# Reshaping an antibody interface on a VapC45 PIN-like protein

The target was a VapC45 PIN-like domain-containing protein from the Caudoviricetes, the tailed phages, and the sequence used may be only one domain of it. The site consisted mainly of strands and a neighboring loop, with hydrophobic side chains set among charged ones.

Target sequence: MARHRQKPDLVDARQFTGGHENAEALLIWLKSKGCDADWVDNQSVLDIHLVERLQFIAPGSESIIRSAYRKDWIVLKGTNNWRIFSDRSFRERFEKI

Starting antibody Fv: VH: EVQLVESGAEVKKPGSSVKVSCKASGGTLKYLIISWVRQAPGQGLEWMGRILRSSGTARYAQKFQGRVTITADESTSTAYMELSSLRSEDTAVYYCARNDHLGDIDIMAYWGQGTTVTVSS VL: QSALTQPASVSGSLGQSVTISCTGTSSDIGDYDYVSWYQQHPGKAPNLMIYDDLRASGVSNRFSGSKSGNTASLTISGLQAEDEADYYCSSSDGDGKFVFGGGTKLTVL

Predicted structure:
Amino acid sequence: MARHRQKPDLVDARQFTGGHENAEALLIWLKSKGCDADWVDNQSVLDIHLVERLQFIAPGSESIIRSAYRKDWIVLKGTNNWRIFSDRSFRERFEKI
Amino acid sequence: EVQLVESGAEVKKPGSSVKVSCKASGGTLKYLIISWVRQAPGQGLEWMGRILRSSGTARYAQKFQGRVTITADESTSTAYMELSSLRSEDTAVYYCARNDHLGDIDIMAYWGQGTTVTVSS
Amino acid sequence: QSALTQPASVSGSLGQSVTISCTGTSSDIGDYDYVSWYQQHPGKAPNLMIYDDLRASGVSNRFSGSKSGNTASLTISGLQAEDEADYYCSSSDGDGKFVFGGGTKLTVL
Repeated sequence: MARHRQKPDLVDARQFTGGHENAEALLIWLKSKGCDADWVDNQSVLDIHLVERLQFIAPGSESIIRSAYRKDWIVLKGTNNWRIFSDRSFRERFEKI
Repeated sequence: EVQLVESGAEVKKPGSSVKVSCKASGGTLKYLIISWVRQAPGQGLEWMGRILRSSGTARYAQKFQGRVTITADESTSTAYMELSSLRSEDTAVYYCARNDHLGDIDIMAYWGQGTTVTVSS
Repeated sequence: QSALTQPASVSGSLGQSVTISCTGTSSDIGDYDYVSWYQQHPGKAPNLMIYDDLRASGVSNRFSGSKSGNTASLTISGLQAEDEADYYCSSSDGDGKFVFGGGTKLTVL
């Protein structure tokens, strides 16, 4: 009888906290994973859809846009399984090791 | 301010096609998705498909696959929905909507006024 | 029929609370699938009210959303005459497809 343990589900997770330095680091990371990515900074008080966020499209998923707002976590599982969680949802589901 | 303006009402015969336009104004987002949703009289909402304007990549609901074509012209900020082989049950109001993405949540935040398409002999 | 099931109608008296349910399979409503709610008055385009458990901008705090298992719920407290409308739940999958529930007509008595 040979026993095996299921490997734990590990992710690469990074929080978008806003601002140029944080956004630039996340853009570099996302692009290094093959994503097309953009930072939408606050440029108009009249358009609520211009709220600061990071947007990206993962390789092979060109019709799916993901948007991280301040405090949101961008989570990569494996090589191309992307999710976005609010800070609360992230802390409920994940823990740092 | 974001606005979606659709083309005017259409009266069509069975077997023909209709092409509805949706001009999006406002905003300078790199990524913009336009969905098409229809509603027959007294019936619920039906999502037909969507297009990412910048790439021209479209996705369709299975029910409409093969009859609907969704396209975009980035230079005019206009999306189009063409429905072919029209039948009387295609009589409906056709809405365009701008998808927005709040994390992983896909919503339709802005809607056009609707285009009435009537199919009658 | 859509993959999201809603009651065809619900009713309530002015000032009361009502809850509209939206039930799907685990692939439609689950840990990573989010449900949104739209209100539609006659002759008008739908209007986003709730996404997941959050209110859209300008929506009264009388509207709230929740999810348990494969069922999402829209609760409207302090019913007012203008709440009389059709309500649709919706979900999207991780493949970019979108679905609406069949709709619920709310009658305010």

Antibody residues carry H: for the heavy chain or L: for the light chain and are numbered sequentially along each, while residues without a prefix belong to the target. Nothing was measured: all structures were predicted, and the effect of each replacement was inferred from a model's assessment of the interface.

In the starting design, CDR-H1 lay against Asp36, Asp38, Ile57 and Ile65, CDR-H2 reached Ser63, and CDR-H3 stretched from His49 to Arg66 and Arg83. Each variant was built on the best design so far and compared with it.

## Ile65 and the basic patch

The first variant, H:Ile33Ala, was predicted to weaken binding. H:Ile33 in CDR-H1 had rested against Ile65, and with alanine the model could not place the antibody confidently. A lone methyl group probably fell short of this hydrophobic partner. The starting design was kept.

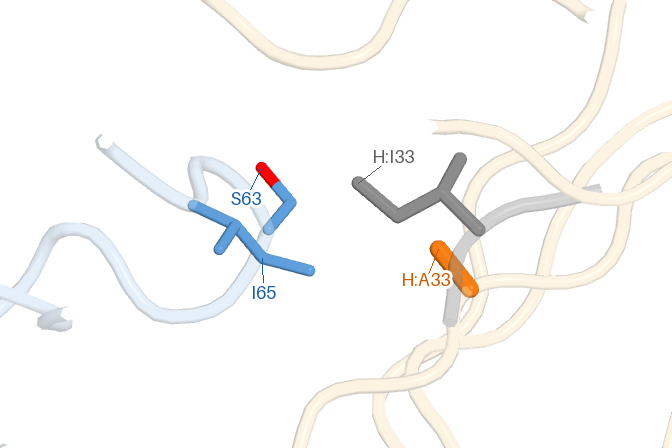
H:Ile33Ala beside Ser63 and Ile65, with the old side chain gray, the new one orange and target residues blue. Each close-up shows one of several predicted models, with close polar atoms joined by dashes; a bond that most other predictions lack is treated as absent in the text.

Pairing H:Asp104Tyr with H:Ala109Lys in CDR-H3 made binding less likely, by the model, and left no reliable arrangement. H:Asp104 had formed salt bridges with Arg66 and Arg83 and a hydrogen bond to the Ile84 backbone, whereas H:Ala109 had no steady contact. Losing the negative charge beside the arginines was the likelier cause, although the lysine may have contributed.

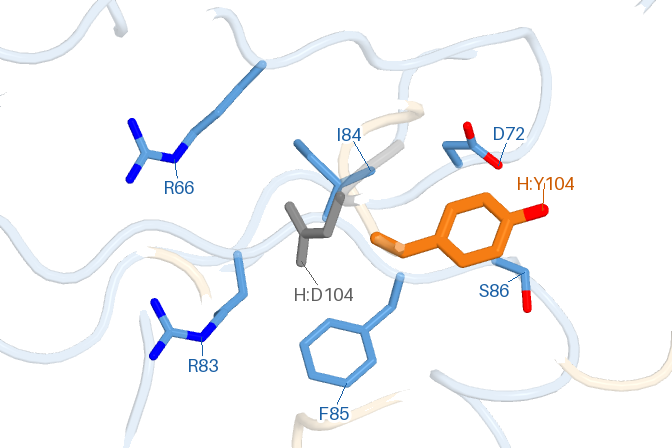
H:Asp104Tyr among target residues including Arg66, Arg83 and Ile84.

Together, H:Arg59Lys, H:Arg98Glu and L:Gly96Ser weakened predicted binding. H:Arg59 in CDR-H2 had leaned on Ser63, L:Gly96 in CDR-L3 had grazed Ile64, and H:Arg98 in CDR-H3 had no stable partner on the target. The charge reversal was chemically the most drastic change, but the new complex was too uncertain to single out a cause.

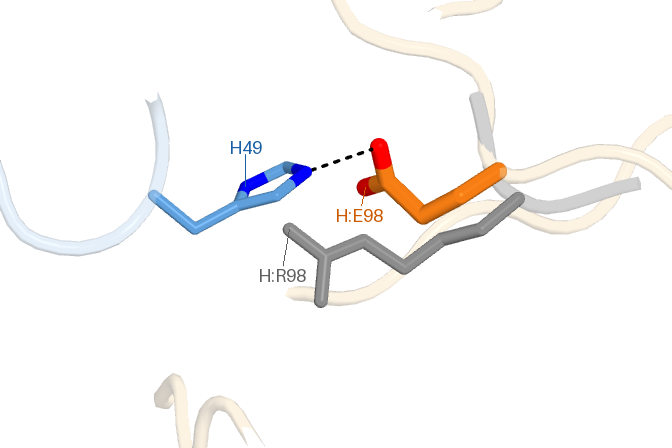
H:Arg98Glu shown with the target's His49.

The variant with H:Leu52Val and H:Asp104Ser was also less likely to bind, by the model, which found no convincing placement. H:Leu52 in CDR-H2 had packed against Ile57. Valine has less reach than leucine, and neutral serine cannot form salt bridges with Arg66 and Arg83, so either loss could have mattered.

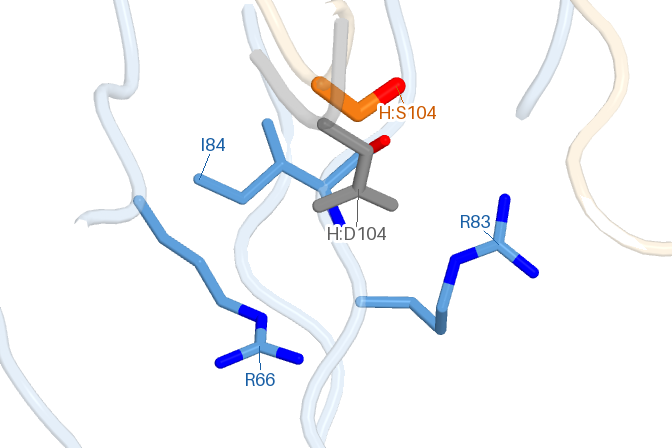
H:Asp104Ser laid onto the earlier design's pose, with Arg66, Arg83 and Ile84.

## The stretch from Glu62 to Ser67

L:Gly94Asp left predicted binding about the same. Glycine and aspartate alike only brushed Ile64 from CDR-L3. A salt bridge appeared elsewhere, between H:Asp100 and Arg53, but brought no clear advantage, and the starting design remained the best so far.

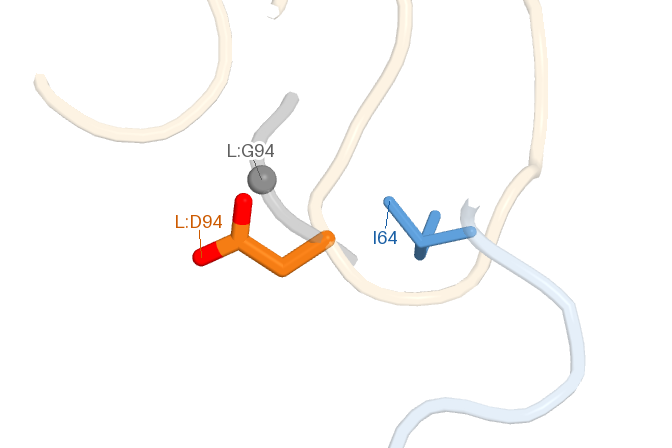
L:Gly94Asp shown with the target's Ile64.

The combination of H:Ser55His, H:His101Ser and L:Tyr32Leu was predicted to strengthen binding. In CDR-H2, H:Ser55 had scarcely reached Glu62, while the larger histidine lay against it and hydrogen-bonded to Asp36. In CDR-H3, H:His101 had rested on Ile65 and bonded to Ser67 through its own backbone. Serine made hydrogen bonds to Ser67 and the Ile65 backbone, as suits a small hydroxyl beside a strand. H:Thr57 also gained a bond to the Glu62 backbone and contact with Ser63.

There were losses too. Leucine in CDR-L1 gave up the tyrosine's contacts with Arg83, Phe85 and Arg93, and Asp36 lost its salt bridge with H:Lys30 and its hydrogen bonds with H:Tyr31. A closer fit along Glu62 to Ser67 may have outweighed these, although no single replacement could be credited. All three were carried forward.

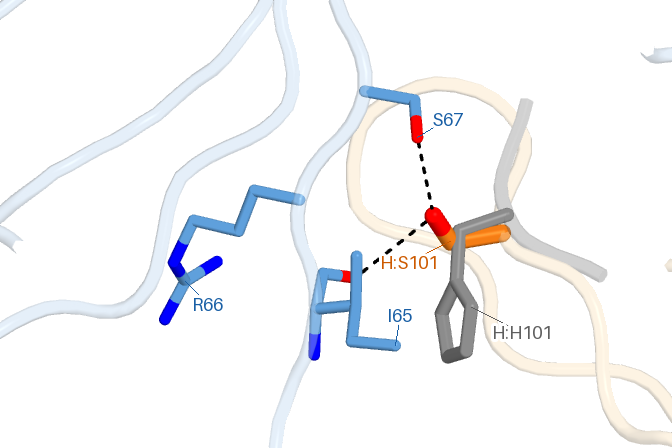
H:His101Ser beside Ile65, Arg66 and Ser67.

H:Leu32Lys with L:Gly96Ala was predicted to weaken binding greatly, and the antibody's position became uncertain. H:Leu32 in CDR-H1 had only skimmed Ile65, as L:Gly96 had Ser63 and Ile64, so lost contacts explained little. A charge in hydrophobic surroundings, or a side chain in place of flexible glycine, might have distorted a loop.

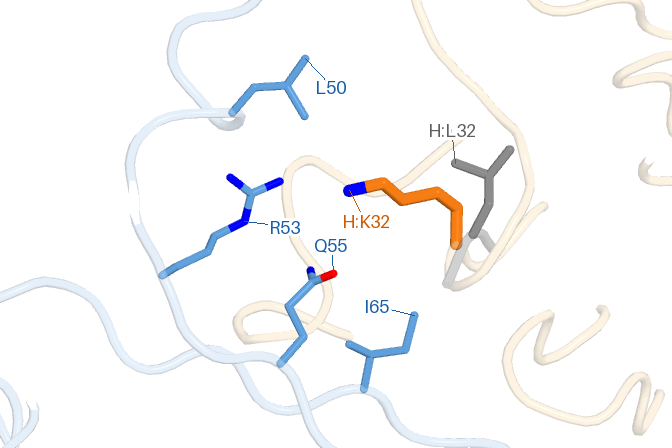
H:Leu32Lys laid onto the earlier design's pose, with Leu50, Arg53, Gln55 and Ile65.

## His49, Tyr69 and the hydrophobic patch

On its own, H:Asp100Gly made the antibody far less likely to bind, by the model. This CDR-H3 aspartate had sat against His49 and hydrogen-bonded to it. No dependable complex emerged with glycine, which removed the side chain and may also have loosened the loop. The aspartate stayed.

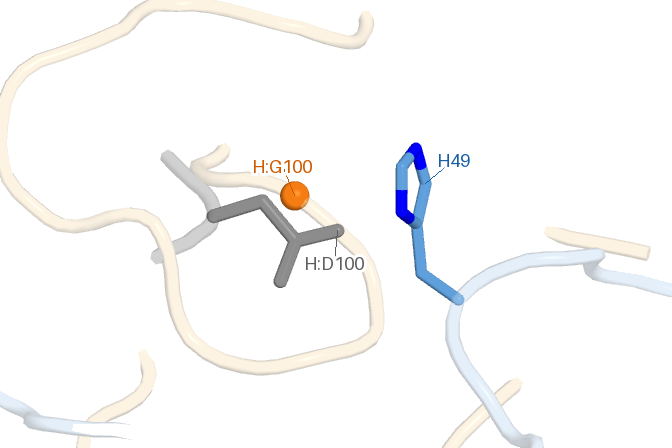
H:Asp100Gly laid onto the earlier design's pose, with His49.

Combining H:Leu52Asp and H:Leu102Ser sharply weakened predicted binding. In the best design so far, H:Leu52 touched Ile57, Glu62, Ser63 and Ile65, while H:Leu102 in CDR-H3 lay on Tyr69. The variant could not be placed reliably. Both replacements removed nonpolar surface, and an aspartate between isoleucines and acidic Glu62 would plausibly suffer both burial and repulsion.

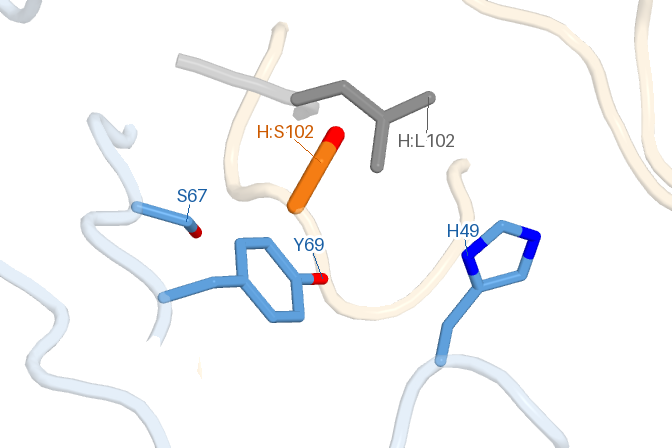
H:Leu102Ser laid onto the earlier design's pose, with His49, Ser67 and Tyr69.

H:Tyr31Thr was predicted to weaken binding severely. The CDR-H1 tyrosine had spread across Asp36, Ala37, Asp38, Gln55, Ile57 and Ile65 and hydrogen-bonded to the Ala37 backbone. With threonine, no clear binding mode remained. It also has a hydroxyl, but was probably too short to cover the surface that the ring had occupied.

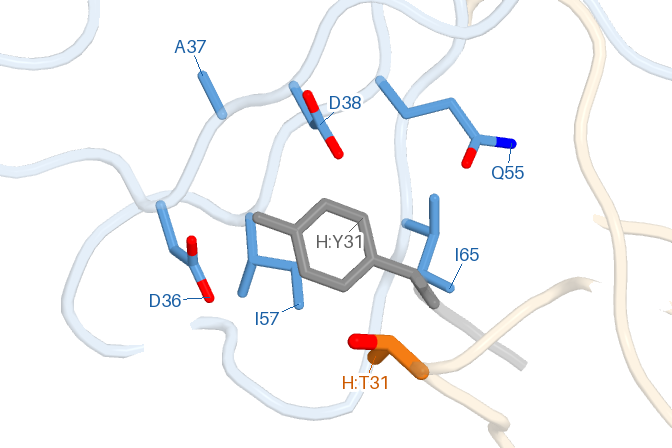
H:Tyr31Thr among Asp36, Ala37, Asp38, Gln55, Ile57 and Ile65.

## CDR-H3 and CDR-L3, from Ser63 to Arg66

The variant carrying H:Gly26Arg, H:Ser101Tyr and L:Gly96Leu was much less likely to bind, by the model, and its geometry was unresolved. H:Gly26 in CDR-H1 had made no lasting contact. Tyrosine may have been too bulky where H:Ser101 had bonded to Ile65 and Ser67, and leucine may have crowded Ser63 and Ile64, but these effects could not be separated.

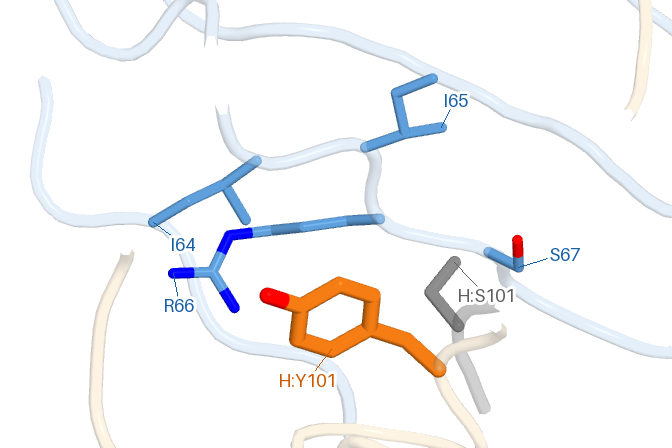
H:Ser101Tyr beside Ile64, Ile65, Arg66 and Ser67.

Within CDR-L3, L:Gly94Ala plus L:Gly96Glu greatly weakened predicted binding and gave no trustworthy complex. Both glycines had lightly touched Ile64, and L:Gly96 also Ser63. Because L:Gly94 had earlier tolerated aspartate, L:Gly96 was the likelier sensitive position, perhaps for lack of room or because the loop needed glycine's backbone freedom.

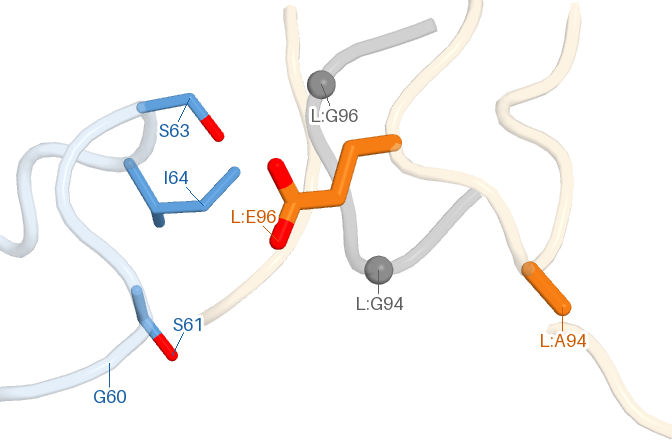
L:Gly94Ala and L:Gly96Glu laid onto the earlier design's pose, with Gly60, Ser61, Ser63 and Ile64.

With H:Asp104Trp, H:Tyr110Leu and L:Gly96Leu, binding was predicted to be far weaker, and the model settled on no placement. Tryptophan lacked the charge that had paired with Arg66 and Arg83. Leucine's side chain could not reproduce the hydrogen bonds from H:Tyr110 in CDR-H3 to Asp47 and His49, and L:Gly96 again gained bulk. Any of these could have contributed, and none was kept.

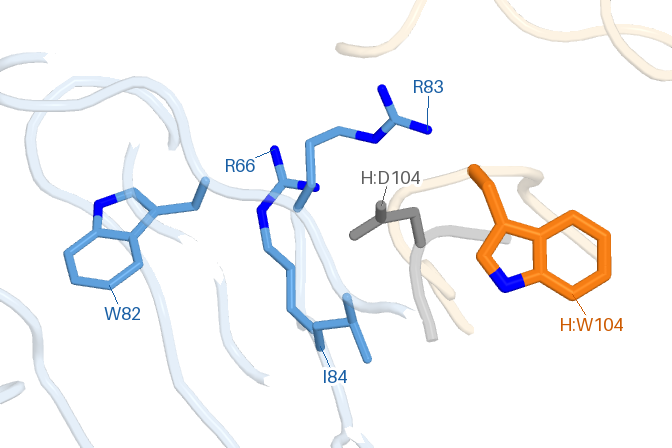
H:Asp104Trp laid onto the earlier design's pose, with Arg66, Trp82, Arg83 and Ile84.

## The strands bearing Asp36 and Arg53

H:Tyr31Phe was predicted to strengthen binding. Phenylalanine covered the same target residues as tyrosine, giving up the hydrogen bond to the Ala37 backbone. Elsewhere, H:Lys30 regained its salt bridge with Asp36, H:His55 lost its hydrogen bond to that residue, and H:Asp100 formed a salt bridge with Arg53. Read alongside the threonine variant, this suggested that the ring mattered and the hydroxyl was dispensable. This variant became the best design so far.

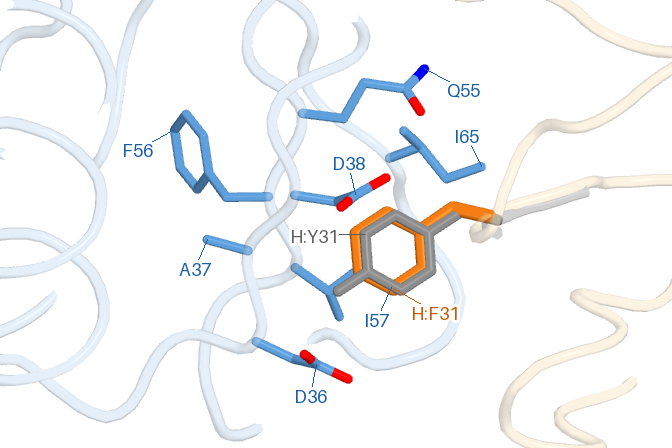
H:Tyr31Phe among target residues including Asp36, Ala37, Asp38, Gln55, Ile57 and Ile65.

Adding H:Asp100Glu and H:Leu102Val in CDR-H3 made binding more likely, by the model. Glutamate preserved the salt bridge with Arg53, while valine only grazed Ser67 and Tyr69, where leucine had rested on the latter. Framework residue H:Glu1 lost a backbone hydrogen bond with Leu46. The longer acid may have reached Arg53 more comfortably, but the contacts did not explain the gain. Both replacements were carried forward.

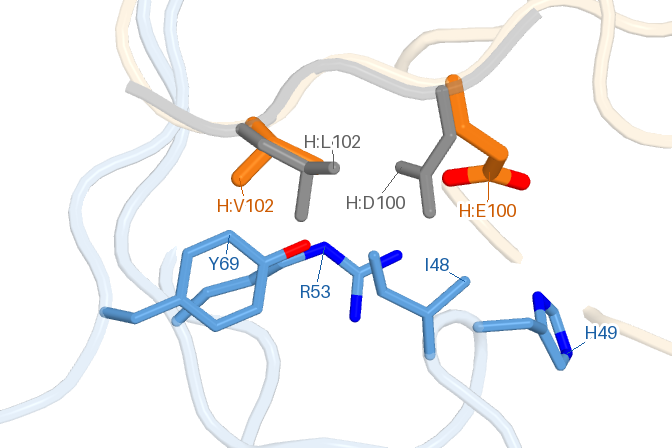
H:Asp100Glu and H:Leu102Val with Ile48, His49, Arg53 and Tyr69.

## The charged flanks and the Ile64 edge

The set H:Lys30Val, H:Arg59Tyr and H:Asp104Glu was predicted to weaken binding. Valine in CDR-H1 still touched Asp38 but lost the salt bridge with Asp36, and tyrosine lay on Ser63 as arginine had. Glutamate kept the bonds to Arg83 and the Ile84 backbone, yet met Arg66 without a salt bridge.

Other contacts shifted as well: H:Leu52 left Ile57, H:Thr28 took over from H:Leu29 against Val40, and H:Thr57 moved its hydrogen bond from the backbone of Glu62 to the side chain. The lost salt bridges offered a plausible explanation, though no replacement was tested alone. The set was dropped.

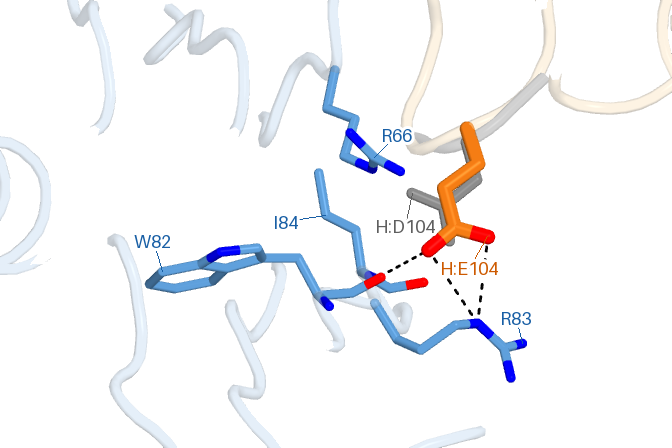
H:Asp104Glu beside Arg66, Trp82, Arg83 and Ile84.

L:Gly94Asp, tried again on the best design so far, left predicted binding essentially unchanged. Either residue made only glancing contact with Ile64, suggesting that the acid found neither a partner nor an obstacle. Glycine was retained.

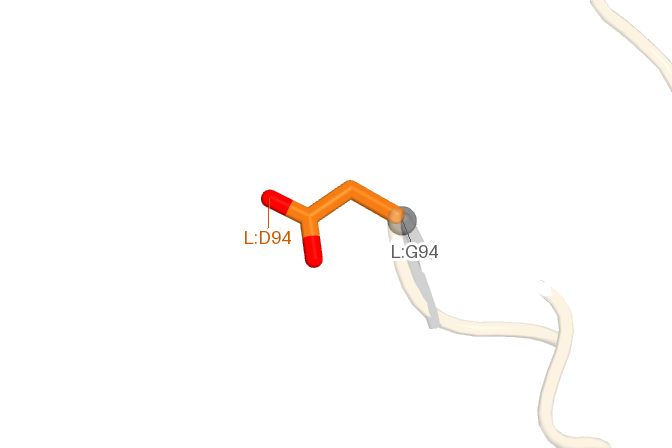
L:Gly94Asp, with no target residue close enough to be drawn.

## The interface as a whole

The best design overall carried H:Tyr31Phe, H:Ser55His, H:Asp100Glu, H:His101Ser, H:Leu102Val and L:Tyr32Leu. By the model, it was far more likely to bind than the starting design, and its interface was predicted with confidence.

Final sequence: VH: EVQLVESGAEVKKPGSSVKVSCKASGGTLKFLIISWVRQAPGQGLEWMGRILRSHGTARYAQKFQGRVTITADESTSTAYMELSSLRSEDTAVYYCARNESVGDIDIMAYWGQGTTVTVSS VL: QSALTQPASVSGSLGQSVTISCTGTSSDIGDLDYVSWYQQHPGKAPNLMIYDDLRASGVSNRFSGSKSGNTASLTISGLQAEDEADYYCSSSDGDGKFVFGGGTKLTVL

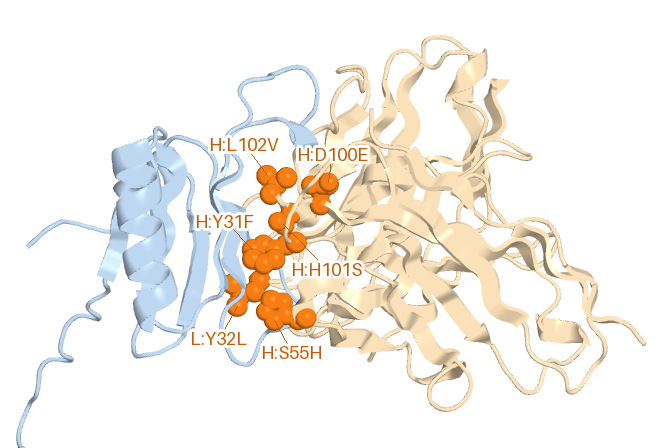
The whole final complex, with the target pale blue, the antibody pale orange and side chains that differ from the start as orange spheres.

The predictions favored a binder whose heavy chain covered Ile57 and Ile65 with nonpolar side chains: an aromatic ring at H:Phe31, supported by aliphatic H:Ile33 and H:Leu52. Around that patch they favored complementary charges, with H:Lys30 facing Asp36, H:Glu100 facing Arg53, and the short acid H:Asp104 bridging Arg66 and Arg83. Along Glu62 to Ser67, the preferred design placed H:His55 against Glu62 and hydrogen-bonded to the target backbone through H:Arg50, H:Thr57, small H:Ser101 and the backbone of H:Gly103.

The clearest things to avoid, each tested alone, were losing the ring at heavy-chain position 31, shrinking H:Ile33 and stripping the acidic side chain from heavy-chain position 100. On the less direct evidence of combined replacements, the predictions also disfavored changing H:Asp104 or L:Gly96, putting charge at H:Leu32 or H:Leu52, and adding bulk at H:Ser101.